# Recognition of a Bacteroidales receiver domain by a helical minibinder

A protein surface that mixes exposed hydrocarbon with charged side chains poses a double problem: a partner must cover the nonpolar groups while compensating any polar groups that it takes out of water. The target here, a response regulator receiver domain protein from Bacteroidales, presented such a surface across its helices and adjoining loops.

Target sequence: MKQIAGIDTNRLKLLLVDDIPLNLILLDKMLKPYEFQIVKTNNGREALEQIQAVQDTPEAFDLAIVDIMMPEIDGYQVLEYVRRGCPDGQFNITPKTKEEFPVIILSGMNFSDDVAKGMSLGANQFLTKPVVMERLYAAVDEELEKKIRAVGASFAK

Starting sequence of the 91-residue minibinder: MENWSEEEREYRRRKRKKFLKLFSNPGIDWNADKKLKAAGELMVRIMAEESSERRDELMDDLIDSEEFEEEFREVAEKHPEFRKNFEEYMR

Predicted structure:
Amino acid sequence: MKQIAGIDTNRLKLLLVDDIPLNLILLDKMLKPYEFQIVKTNNGREALEQIQAVQDTPEAFDLAIVDIMMPEIDGYQVLEYVRRGCPDGQFNITPKTKEEFPVIILSGMNFSDDVAKGMSLGANQFLTKPVVMERLYAAVDEELEKKIRAVGASFAK
Amino acid sequence: MENWSEEEREYRRRKRKKFLKLFSNPGIDWNADKKLKAAGELMVRIMAEESSERRDELMDDLIDSEEFEEEFREVAEKHPEFRKNFEEYMR
Repeated sequence: MKQIAGIDTNRLKLLLVDDIPLNLILLDKMLKPYEFQIVKTNNGREALEQIQAVQDTPEAFDLAIVDIMMPEIDGYQVLEYVRRGCPDGQFNITPKTKEEFPVIILSGMNFSDDVAKGMSLGANQFLTKPVVMERLYAAVDEELEKKIRAVGASFAK
Repeated sequence: MENWSEEEREYRRRKRKKFLKLFSNPGIDWNADKKLKAAGELMVRIMAEESSERRDELMDDLIDSEEFEEEFREVAEKHPEFRKNFEEYMR
């Protein structure tokens, strides 16, 4: 069983967000060695609804991997709502820090302005598609280790 | 893999060859829409794996995935040039 910071990874819950189902399927299969509890969503609204439904419970997500380019609510907006909440009341999101709820951004293009925008909005890391397994694993390992050491895994509440 | 019989290894080799044929039609415009583009990029990603064992395992996991099959069935319904490859793959 793979472990991160002494925690069996099959007890950790991940949210994957991408409007193209094949991207989610591939990412899920690439992450198979971890045996994470994975929830796949196809748009920003669905992602925020899933976060809202389980926030502040043991079933809260430990990390999200979010694609940028989605119609209507894009990955930057999902990130902004996660970090700052939703002031117009469309979602009841409790703001979370980078340590409490790490967010890795995926993009098909890696222009410096896009990276700077994502990082300024509170992204933990920014990865370019197509995602190489080694880069994905390194990012996931690093961010989950930081989260677990700082605030613990969500199931341990 | 090390737990598989020779019969199962041969089955997997056949399935992987059929899987790769999904992507072999030069008449397919992989940029025709977002779903086809994602399918073409998926093949690029698979072939970018340096380890043949990791590449084969990823292919086997996709081959066994009902979600993957359903997504490609939807592409086949919309795109006749892809449909022929998908129908051969499903046989």

All structures and binding outcomes described here were computed, not measured.

## 1. D61R

Swapped into the starting binder, D61R greatly boosted predicted binding and gave a new lead. Asp61, in the binder's third helix, had formed a salt bridge with target Lys32. Arginine gave this up but still lay against target Lys29 and Lys32, reached Pro33, and hydrogen-bonded to the backbone of Lys29 and Met30. Its long reach and multiple donors probably outweighed the cost of bringing a positive charge near lysines.

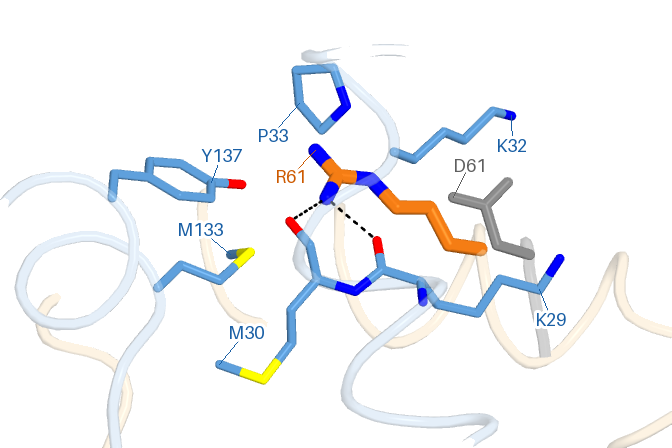
D61R, with the old side chain in gray, the new one in orange, and target residues including Lys29, Met30 and Lys32 in blue. Each close-up shows one of several predicted models, with close polar atoms joined by dashes; the discussion ignores those that don't recur across predictions.

## 2. R61Q

According to the prediction, the R61Q variant bound far worse than the current lead. Glutamine still touched target Lys29 and Lys32, but lost Pro33 and both backbone hydrogen bonds. An amide can donate hydrogen bonds, so its shorter reach may have been the limitation. Arg61 was retained.

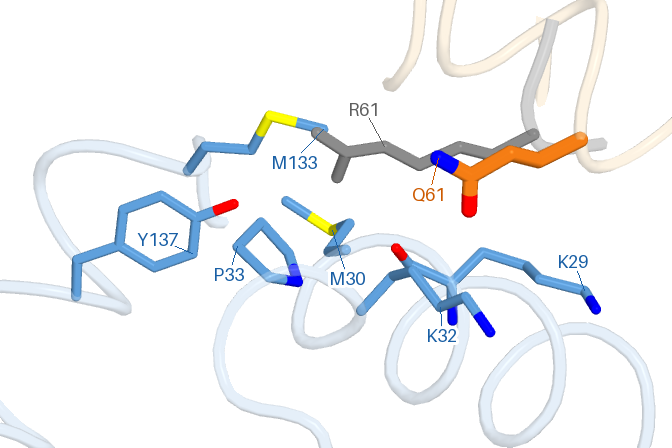
R61Q beside target Lys29, Met30, Lys32 and Pro33.

## 3. E67Q

With E67Q included, the binder was expected to fall far short of the current lead. Glu67, in the binder's fourth helix, had rested on target Ile25 and paired with Lys40, despite the nearby negative charge of Asp28. Glutamine preserved only the Ile25 contact. The salt bridge was apparently worth more than relief from repulsion, and Glu67 stayed.

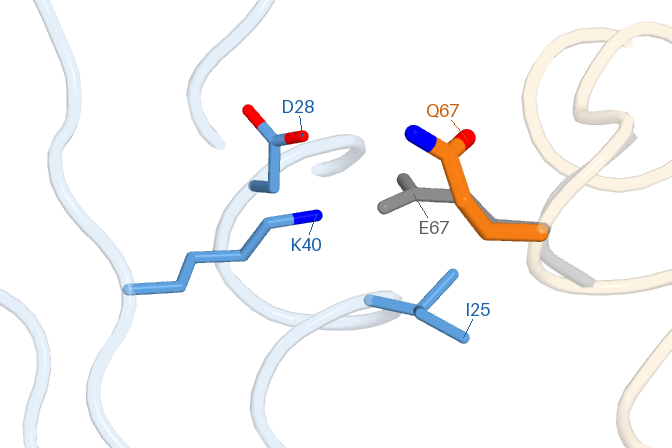
E67Q with target Ile25, Asp28 and Lys40.

## 4. E49S

Next came E49S, which severely hurt predicted binding. In the current lead, the loop residue Glu49 lay against target Val132 and Met133 and hydrogen-bonded to the Met133 backbone. Serine, probably too short to span the gap, made no lasting contact with the target. Binder Arg61 also lost its bond to the backbone of target Met30. The change was dropped.

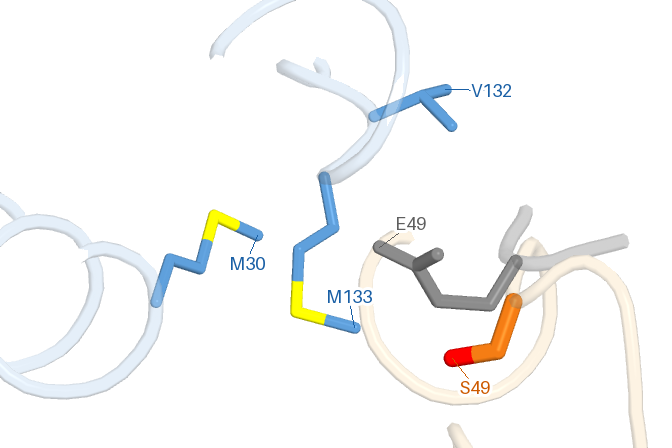
E49S near target Met30, Val132 and Met133.

## 5. E49Q

Were E49Q adopted, the prediction indicated, the target would be held more tightly. Glutamine kept both the packing and the backbone hydrogen bond at target Met133, let go of Val132, and added a bond to the Val131 backbone. Unlike a carboxylate, an amide can donate as well as accept, which may have suited this stretch of main chain. Binder Arg54 also gained a salt bridge with target Glu134. The design became the current lead.

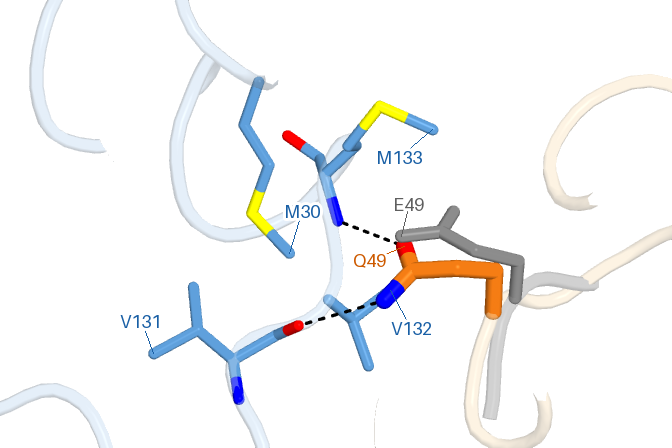
E49Q alongside target Val131, Val132 and Met133.

## 6. R45T

Introduced into the current lead, R45T improved computed binding. Arg45, in the binder's second helix, had hydrogen-bonded to target Asn23 but stood close to the positive charge of Lys129. Threonine shed both interactions while remaining against target Leu26 and Pro130. Binder Ala38 and Leu42 gained contact with target Leu22, as did binder Val44 with target Pro130. Less repulsion and closer nonpolar packing could both have contributed. Thr45 was carried forward with Gln49 and Arg61.

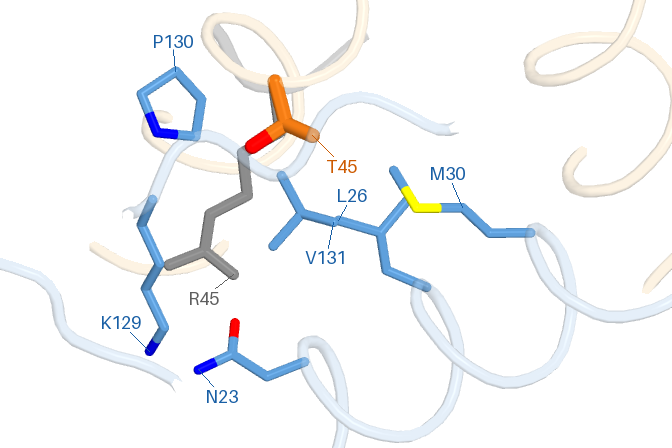
R45T among target Asn23, Leu26, Lys129 and Pro130.

## 7. R61F

The R61F variant was predicted to bind far worse than the current lead, in which Arg61 now also hydrogen-bonded to target Tyr137. Phenylalanine covered the same target residues, Lys29, Lys32 and Pro33, but its ring could supply none of the hydrogen bonds. Packing alone therefore seemed insufficient, and arginine remained.

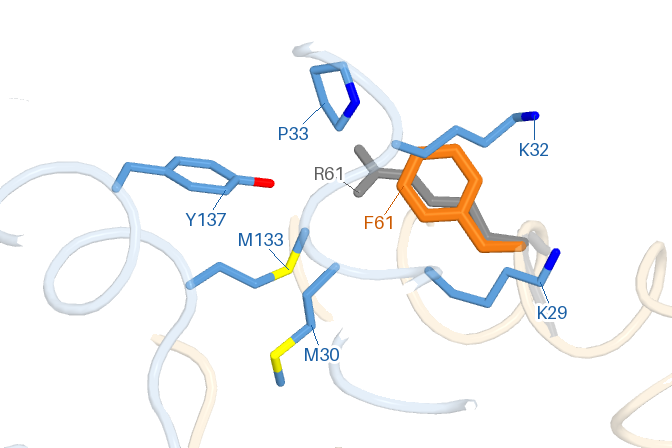
R61F with target Lys29, Lys32, Pro33 and Tyr137.

## 8. R61I

A binder carrying R61I was expected to underperform the current lead. Isoleucine touched only target Lys29 and made no hydrogen bonds, again suggesting a need for a long donor. The penalty was smaller than with phenylalanine, a difference that the contacts did not explain. The change was set aside.

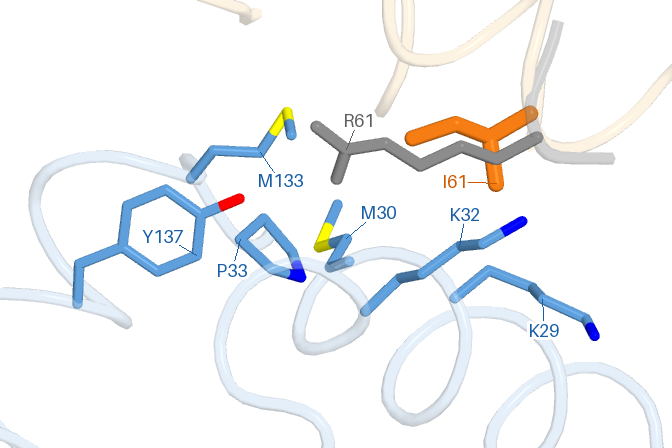
R61I beside target Lys29, Met30 and Tyr137.

## 9. A48Q

The next change, A48Q, left predicted binding about the same. Ala48, in the binder's second helix, already touched target Pro130. Glutamine did likewise without finding a hydrogen-bond partner on the target, while binder Val44 lost contact with that proline. The extra atoms seemed to offer no net benefit, and Ala48 was kept.

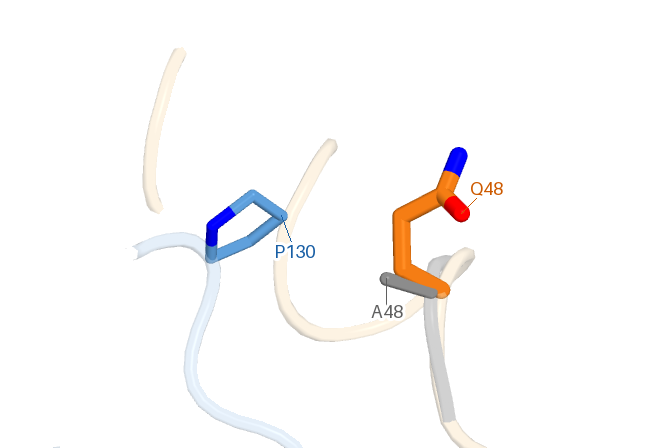
A48Q next to target Pro130.

## 10. E71D

With E71D in place, the modelled hold on the target was about equally tight. Glu71, in the binder's fourth helix, had stretched across target Pro21, Leu22 and Ile25, whereas the shorter aspartate reached only Leu22. The two lost contacts apparently contributed little. The current lead stood.

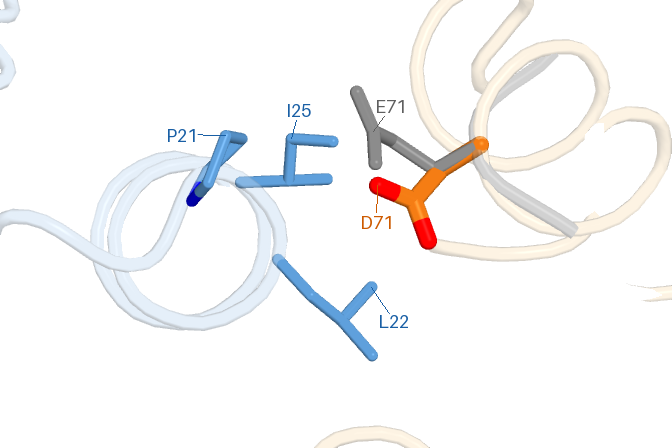
E71D with target Pro21, Leu22 and Ile25.

## 11. R54D

Substituted into the current lead, R54D did not appreciably alter predicted binding. Arg54, in the binder's third helix, had touched target Met133 and formed a salt bridge with Glu134. Aspartate kept the Met133 contact but placed two negative charges close together. Screening by water may explain why the reversal was tolerated. It was not carried forward.

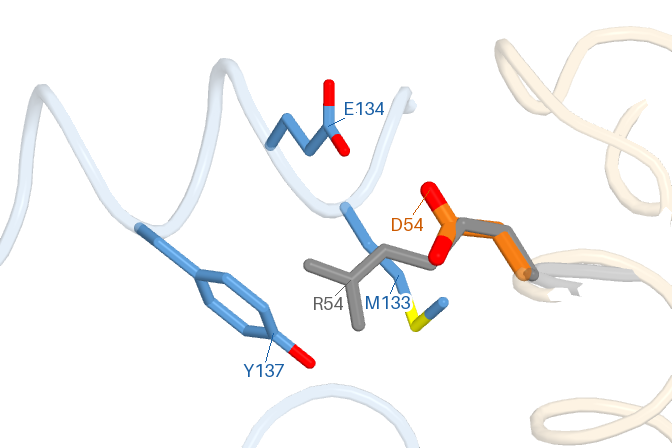
R54D near target Met133, Glu134 and Tyr137.

## 12. Q49I

By the prediction, the Q49I variant bound much like the current lead. Isoleucine stayed against target Met133 but lost both of glutamine's backbone hydrogen bonds. Binder Thr45 picked up a bond to the backbone of target Val131, possibly in compensation. Taken with serine and glutamate, this suggested that position 49 favored an uncharged side chain large enough to reach Met133. Gln49 was retained.

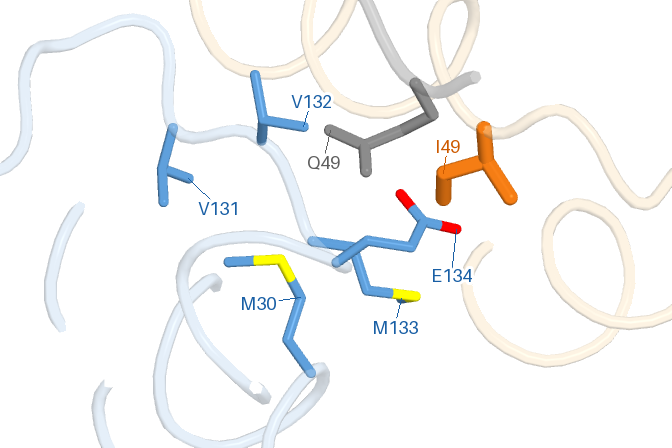
Q49I alongside target Val131, Val132 and Met133.

## 13. R54Q

With R54Q included, computed binding tracked the current lead closely. Glutamine maintained contact with target Met133 and replaced the salt bridge to Glu134 with a hydrogen bond. Positive, negative and neutral residues had now fared alike at binder position 54, implying that its charge mattered little. Arg54 stayed.

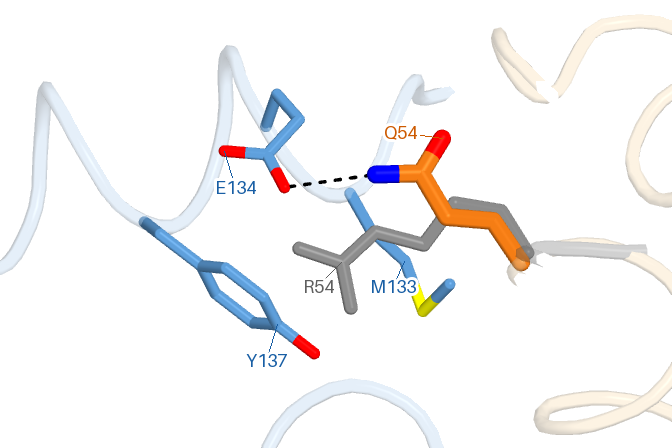
R54Q beside target Met133, Glu134 and Tyr137.

## 14. L62M

As for L62M, it made no clear difference to predicted binding. Leu62, in the binder's third helix, had touched only target Lys29, and methionine extended to Ile25 and Leu26 as well. The cost of ordering a more flexible side chain may have offset the broader contact. Leucine was kept.

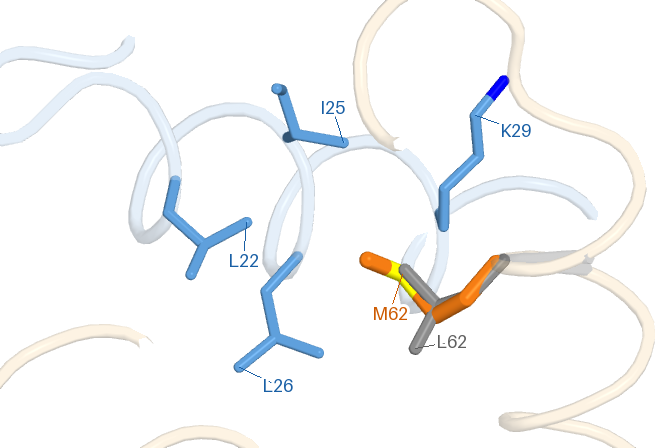
L62M among target Leu22, Ile25, Leu26 and Lys29.

## 15. E67N

Had E67N been adopted, the predicted hold on the target would have been weaker. Like glutamine before it, asparagine remained against target Ile25 and removed the repulsion from Asp28, but forfeited the salt bridge with Lys40. Losses with both neutral amides pointed to the negative charge as the useful property. Binder Glu67 was preserved.

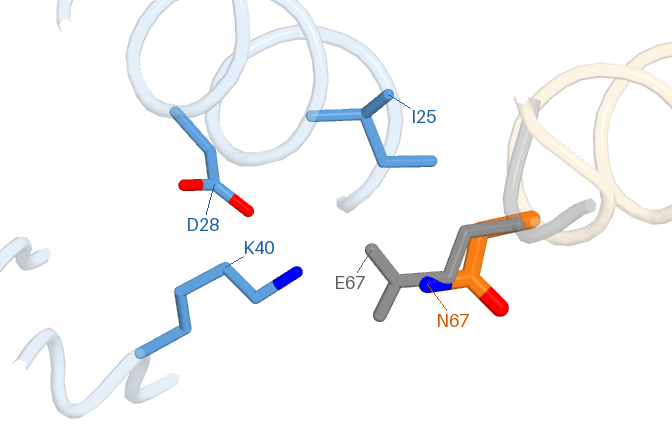
E67N with target Ile25, Asp28 and Lys40.

## What the target wanted from a binder

Design 6, carrying R45T+E49Q+D61R, was the best overall and ranked far above the starting binder in predicted binding. Its interface was modelled with confidence.

Final sequence: MENWSEEEREYRRRKRKKFLKLFSNPGIDWNADKKLKAAGELMVTIMAQESSERRDELMDRLIDSEEFEEEFREVAEKHPEFRKNFEEYMR

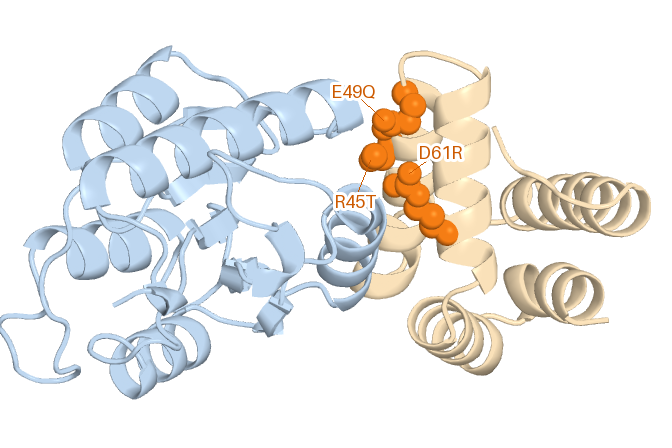
The final complex, with the target in pale blue, the binder in pale orange and the R45T+E49Q+D61R side chains as orange spheres.

The predictions favored arginine at binder position 61, where it could donate hydrogen bonds to the backbone of target Lys29 and Met30, and glutamate at 67, opposite target Lys40. At 49 they favored glutamine or isoleucine, both uncharged and able to reach target Met133. At 45, compact threonine was preferred to arginine beside target Leu26, Lys129 and Pro130.

Nonpolar contacts completed the interface. Binder Ala38, Leu42, Phe68 and Phe72 surrounded target Leu22, and binder Leu58 met target Leu26 and Met30, although none of these positions was varied. Binder positions 48, 54, 62 and 71 tolerated the changes tried without improving.

The choices to avoid, on these predictions, were aspartate, glutamine or a hydrophobic residue at 61, a neutral amide at 67, and a side chain as short as serine at 49. Salt bridges had to be judged individually: the one to target Lys40 appeared important, the one to Glu134 dispensable, and the one to Lys32 worth trading for hydrogen bonds to the backbone.